The target is an RNA polymerase sigma factor from Bacillaceae, possibly one domain of it: MQAHKENVSCDHKFSSMDKDDAIEQLMTQYGEEIKRLIYTYTKNWAQADDLTQDVFVQIYMKLDQFTGKSAIRTWIYSIAINRCKDFKKSWHFKNMQLFEKVISFTKADNRTPEVEAIQKDDDNFLMDKVMSLPIKYREVILLFYYKEFSVEEISVVTGINQGTVKTRLKRAREKLHTLYMGTRGETIE

The starting design is a 90-residue minibinder: MEPTTETFREALEAAVDAYEEAGYLEEEVRELREAVREAPDDELFEVFGRASDIQERVNPLDDDDVDEAYEELWDLAQELLEALRRAAEQ

Structure prediction before any mutation:
């Protein structure tokens, strides 16, 4: 369900804990919300699972670099988002040999409707509209409204300057309004 | 849209159309257009990589048509690889 709240411990303790204990605690506390965040970039739960594991490996390797200058949650989100951006940048390169091999074997068949493991556990129509936005607008909407980061924190975790964050939030709201008006026009108006 | 090499090439062409209309990086976009048209199916991910490089450079422009075309292209690339991988496992 949700595994956050009441976590108000002193965040700098994580850099001084035994690393195995620290990572276990962080995975328990943040694993699910990080996986859900990553899914908004991949739109694929299997990929989100794999990347979440990668993220926590990176967190483990970097724990001694956590200075406490930011909240641990912000730091974890920055690592996760950077990993998603790196994943997207390198995706074609990492899969190019597989693609070339696979397409030579399956040249005759261009259709396999067996799977589209799109899991929609929620009936949240607003979330569906958010997920239909381009990634640059989707990420700022989710970070601001659903994860409750400030503009300044979004700037830190995404690397986008604050002015651009504000502009993207404004445009994202406009795009969502247009999608909402289109839906109303289809059904009633 | 069905994830086939044909629809993927169409999505690449749509992204190129959007880049050309935006009028940025004209030489790189021209080269991408030629690559999309000429590449054999098994080189389409390399061509997609070139589109991804252009997208990173035009991302700050916040051009709606460009961003929407690329998002569709990106989604289709992932779906295509998954569909092909699944077919090969038969």
């Amino acid at each position: 369900m949700q595994a956050h709240k009441e976590n108000v411990s002193c965040d700098h303790k994580f850099s001084s804990m035994d690393k195995d204990d620290a990572i276990e605690q962080l995975m328990t506390q943040y694993g699910e919300e990080i996986k859900r965040l990553i899914y908004t970039y991949t739109k694929n739960w299997a990929q989100a699972d794999d990347l979440t594991q990668d993220v926590f490996v990176q967190i483990y390797m970097k724990l001694d670099q956590f200075t406490g200058k930011s909240a641990i949650r912000t730091w974890i989100y920055s690592i996760a988002i950077n990993r998603c951006k790196d994943f997207k940048k390198s995706w074609h390169f990492k899969n190019m040999q597989l693609f070339e091999k696979v397409i030579s074997f399956t040249k005759a068949d261009n259709r396999t409707p067996e799977v589209e493991a799109i899991q929609k556990d929620d009936d949240n129509f607003l979330m569906d509209k958010v997920m239909s936005l381009p990634i640059k607008y989707r990420e700022v909407i989710l970070l601001f409204y659903y994860k409750e980061f400030s503009v300044e924190e979004i700037s830190v975790v995404t690397g986008i300057n604050q002015g651009t964050v504000k502009t993207r939030l404004k445009r994202a709201r406009e795009k969502l309004h247009t999608l909402y008006m289109g839906t109303r026009g289809e059904t009633i108006e | 849209m069905e994830p086939t090499t044909e629809t993927f090439r169409e999505a690449l062409e749509a992204a190129v159309d959007a880049y050309e209309e935006a009028g940025y990086l004209e030489e790189e976009v021209r080269e991408l257009r030629e690559a999309v048209r000429e590449a054999p199916d098994d080189e389409l991910f390399e061509v997609f990589g070139r589109a991804s490089d252009i997208q990173e450079r035009v991302n700050p422009l916040d051009d709606d048509d460009v961003d929407e075309a690329y998002e569709e292209l990106w989604d289709l690339a992932q779906e295509l690889l998954e569909a092909l991988r699944r077919a090969a496992e038969q």

The binder's third and fourth helices cover a largely hydrophobic helical stretch of the target, including W91, M96, L98, F99, V102 and I103. Nearby, acidic binder residues meet the target's basic K43, K136, R138, R168, R171 and K175. All structures and outcomes here come from computational prediction, and none from experiment.

## Variant 1: positions 2 and 4

Changing E to L at position 2 and T to D at position 4 is predicted to be very harmful. In the starting design, binder E2 only grazes target R111, and T4 rests against target N110. The variant cannot be placed reliably, and such light contacts do not explain so large a loss.

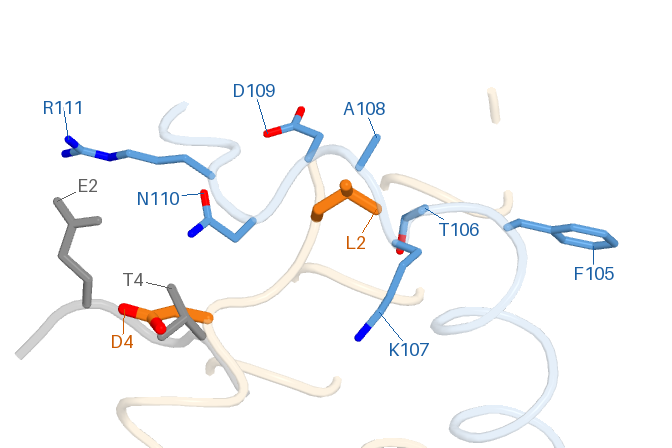
E to L at 2 and T to D at 4, overlaid on the earlier pose near target N110 and R111, with old side chains gray, new ones orange and target residues blue. Here and below, any dashes link polar atoms that lie close in one sampled model; a bond that most other predictions lack is treated as absent in the text.

## Variant 2: position 48

With F to M at position 48, in the third helix, the variant is inferior by the score. The phenylalanine lies against target W91 and H92, while methionine keeps only W91. A flat ring probably covers this aromatic pair better. Farther off, binder N59 loses its hydrogen bonds to target K136.

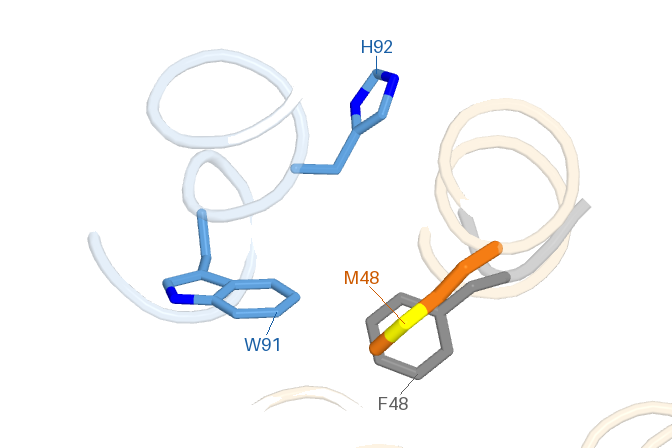
F to M at 48, with target W91 and H92.

## Variant 3: positions 75 and 84

D to T at position 75 and L to E at position 84 together prove far inferior by the score, leaving no dependable pose. Both sit in the fourth helix, where D75 forms a salt bridge with target K43 and L84 nestles against target F99, V102 and I103. Removing a charge partner and putting a charge on a greasy surface could each be costly.

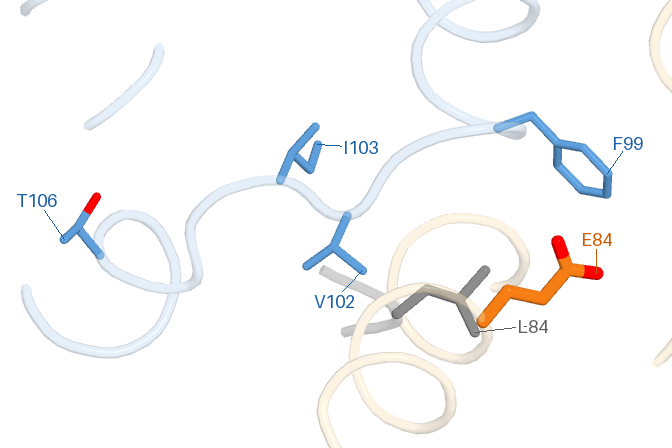
L to E at 84, with target F99, V102, I103 and T106.

## Variant 4: positions 41 and 77

The pairing of D to N at position 41 with A to I at position 77 is predicted to be severely harmful. Binder D41 hardly reaches target F99 and I103, whereas A77 sits against target W91. Branched isoleucine may crowd that tryptophan, but the variant has no trustworthy pose in which to check.

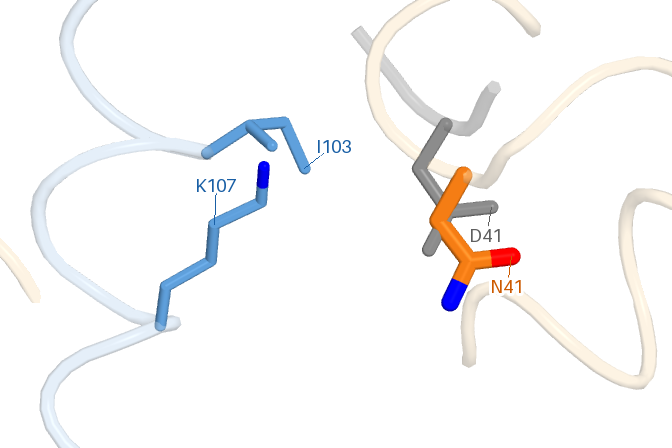
D to N at 41, with target I103 and K107.

## Variant 5: position 90

Q to R at position 90 is predicted to be harmless, though no real gain. The glutamine at the binder's tail has no lasting target contact, and arginine adds a salt bridge to target E114. An exposed pair on a flexible end may be worth little. The starting sequence remains the working design.

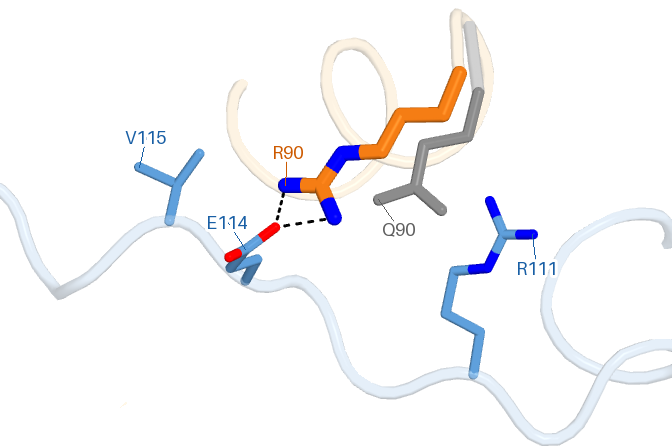
Q to R at 90, with target R111, E114 and V115.

## Variant 6: position 45

F to M at position 45, in the third helix, is predicted to be helpful. Both side chains touch target W91, M96 and F99, but methionine trades N95 for H92. Binder F8 also reaches F99, while binder E71 loses a salt bridge to target K43. A flexible hydrophobic chain seems to fit this patch better than a rigid ring. M45 enters the working design.

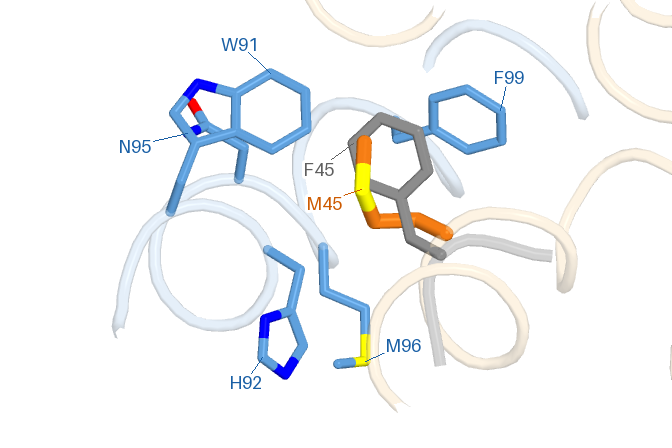
F to M at 45, with target W91, H92, N95, M96 and F99.

## Variant 7: positions 71 and 81

By the score, E to Q at position 71 with L to F at position 81 is inferior. Glutamine keeps the hydrogen bond to the target's I135 backbone but gives up the salt bridge to R138. Phenylalanine touches the same target residues as leucine (W91, N95, L98 and F99), while binder L44 comes away from F99. Either the lost charge or the added bulk could be responsible.

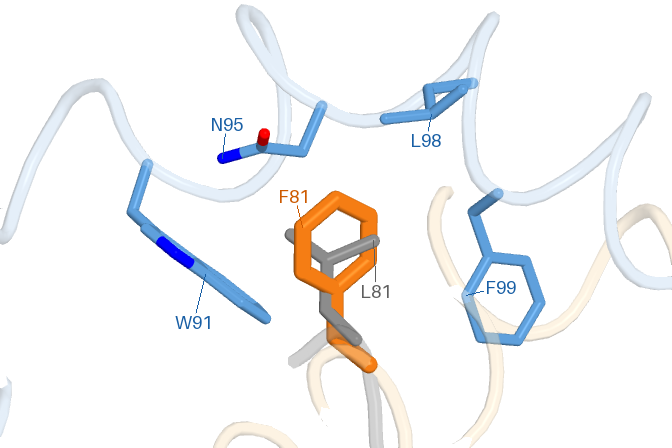
L to F at 81, with target W91, N95, L98 and F99.

## Variant 8: position 87

A to R at position 87, late in the fourth helix, leaves the score about level. Alanine has no consistent partner here. Arginine hydrogen-bonds to the target's T112 backbone but also lies against the like-charged R111, and the two effects may cancel. The working design keeps its alanine.

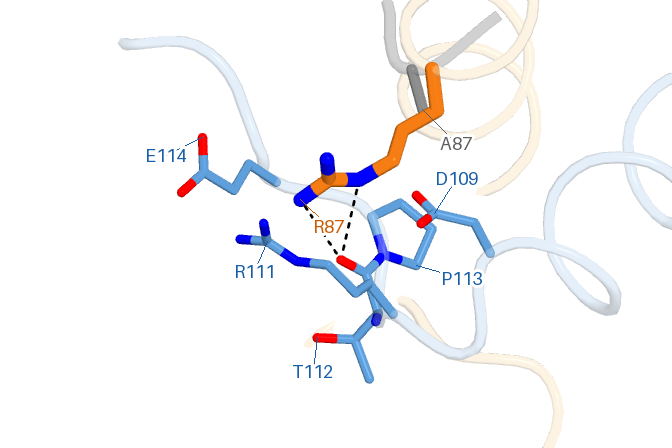
A to R at 87, with target R111, T112 and their neighbors.

## Variant 9: positions 2 and 45

Combining E to L at position 2 with M to F at position 45 is predicted to be very harmful, and no reliable pose emerges. Binder E2 has no regular target contact, while M45 lies on target W91, H92, M96 and F99. Undoing the methionine plausibly hurts, but phenylalanine docks in the starting design. L2 now appears in both this variant and the first, which makes it suspect without isolating it.

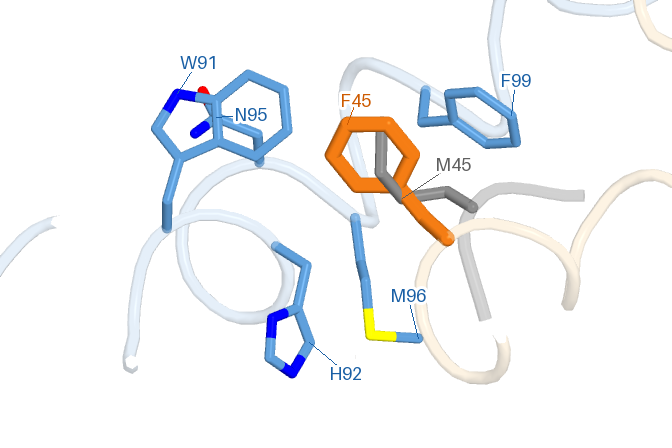
M to F at 45, with target W91, H92, N95, M96 and F99.

## Variant 10: positions 56 and 84

The variant with E to W at position 56 and L to V at position 84 is much inferior by the score. Tryptophan lies along target K88 and K89 but cannot keep glutamate's salt bridge to K89. The shorter valine keeps target V102 but exchanges F99 and I103 for L98 and K101, and binder L44 also leaves F99. Poorer coverage of F99 may matter, though the changes cannot be separated.

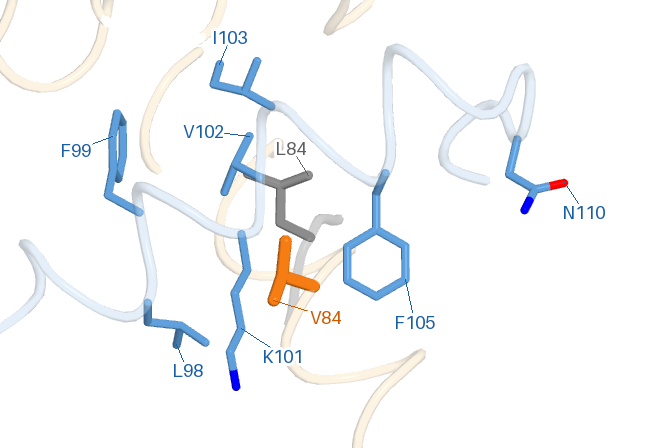
L to V at 84, with target L98, F99, K101, V102, I103 and nearby residues.

## Variant 11: positions 64 and 85

D to Y at position 64 and R to L at position 85, both in the fourth helix, give a superior score. Tyrosine replaces a salt bridge to target K175 with packing against P134, Y137 and K175, and binder D62 and D67 gain hydrogen bonds to Y137. Leucine gives up arginine's hydrogen bond to target N95, keeps L98 and adds V102. Each plausibly buries more nonpolar surface, and both join the working design.

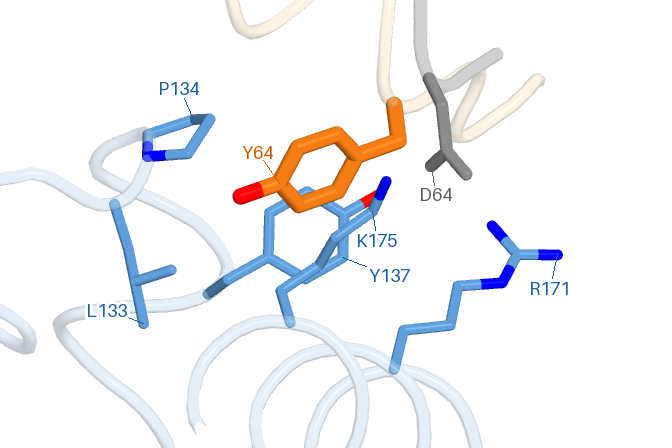
D to Y at 64, with target P134, Y137, R171 and K175.

## Variant 12: positions 45 and 64

M to F at position 45 with Y to D at position 64 is predicted to be strongly harmful. Phenylalanine again takes target N95 in place of H92, and binder F8 leaves F99. Aspartate forms salt bridges with target K136 and K175 but loses P134. L85 is still present, so it evidently cannot make up for reversing the other two together.

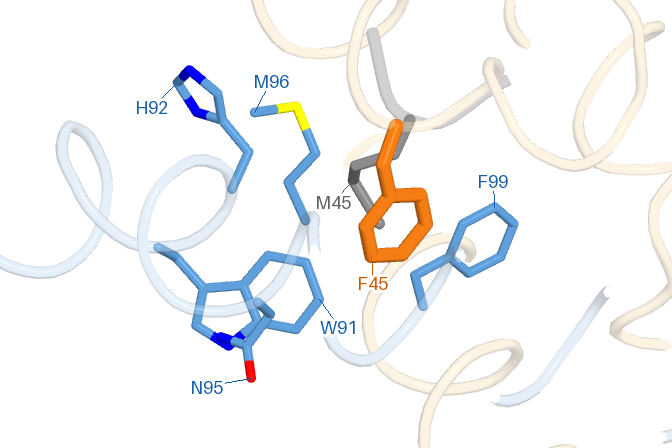
M to F at 45, with target W91, H92, N95, M96 and F99.

## Variant 13: positions 48 and 59

Changing F to V at position 48 and N to D at position 59 makes the variant far inferior by the score. Valine holds neither target W91 nor H92, and binder M45 loses W91 too. Aspartate turns a hydrogen bond with target K136 into a salt bridge, which looks reasonable locally. Given the earlier result for methionine at 48, the missing ring is the likelier cause.

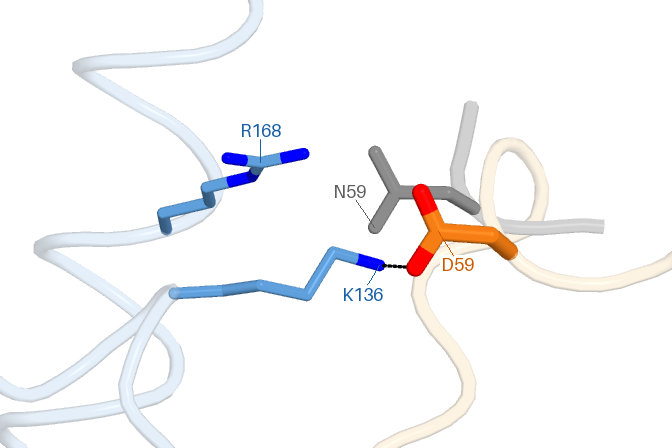
N to D at 59, with target K136 and R168.

## Variant 14: positions 42 and 77

Together, D to E at position 42 and A to S at position 77 are predicted to be helpful. Binder D42 sits close to the like-charged target E100, whereas the longer glutamate lies against I103, probably easing repulsion. Serine touches target W91 less than alanine does, while nearby binder W74 gains a hydrogen bond to the target's K88 backbone. Neither change is tested alone, and the working design takes both.

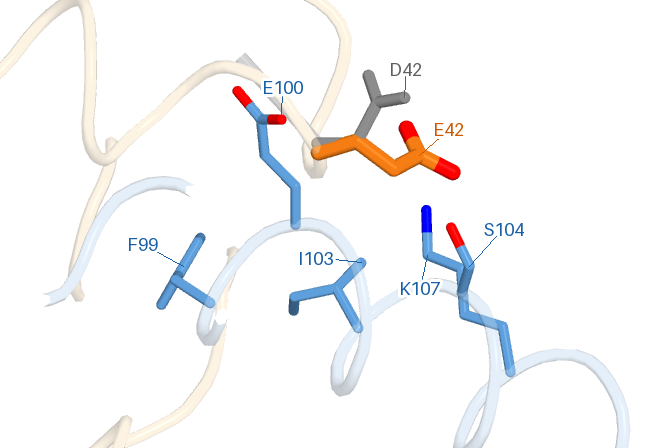
D to E at 42, with target E100, I103 and their neighbors.

## Variant 15: position 5

T to V at position 5, in the first helix, is predicted to be harmless, with the score essentially unchanged. Valine settles against target I103, which threonine only brushes. This peripheral contact apparently adds little, and T5 stays.

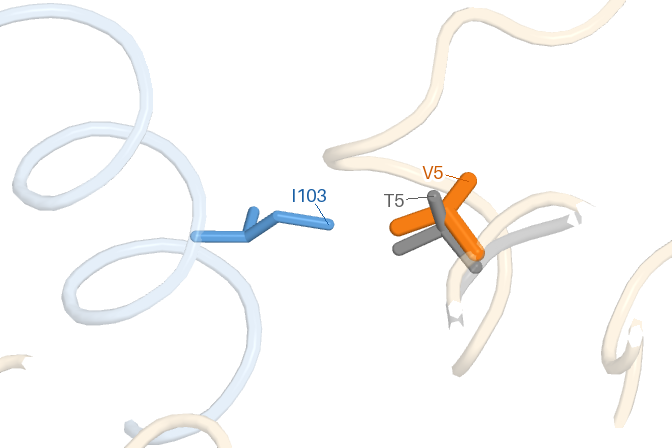
T to V at 5, with target I103.

## What the target wants

The best design overall is variant 14, which carries E42, M45, Y64, S77 and L85 and is far superior to the start by the score: MEPTTETFREALEAAVDAYEEAGYLEEEVRELREAVREAPDEELMEVFGRASDIQERVNPLDDYDVDEAYEELWDLSQELLEALLRAAEQ

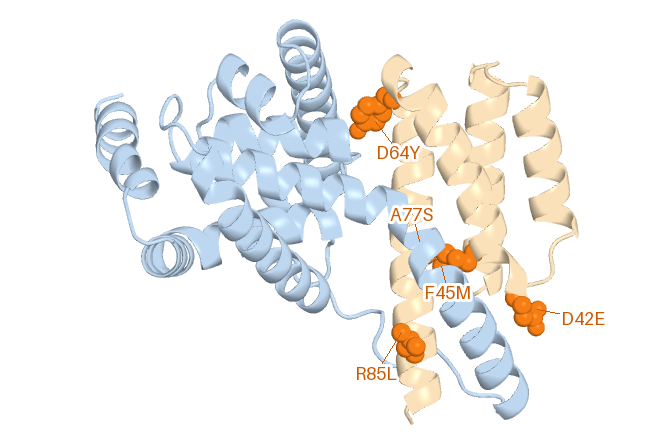
The final complex, with the target pale blue, the binder pale orange and side chains that differ from the start as orange spheres.

The predictions favor close hydrophobic coverage of the target from W91 to I103. The clearest evidence, from single changes, is for flexible methionine at binder position 45 and an aromatic ring at 48. Binder F8, L44, L80, L81 and L84 surround target F99, and W74 lies against target F87, K88 and W91.

On the basic side, the favored design keeps acids at binder 62, 67, 71 and 75, facing target K136, R168, R138 and K43, with N59 bonded to K136. Supported only as pairs are tyrosine at 64 with leucine at 85, and glutamate at 42 with a small serine at 77.

The predictions argue against losing the ring at 48 or restoring one at 45. More tentatively, since these come from paired changes, they disfavor a charged or shorter residue at 84, added bulk at 77 or 81, leucine at 2, and removing the acids at 56, 71 or 75. Extra peripheral contacts from positions 5, 87 and 90 bring no clear predicted benefit.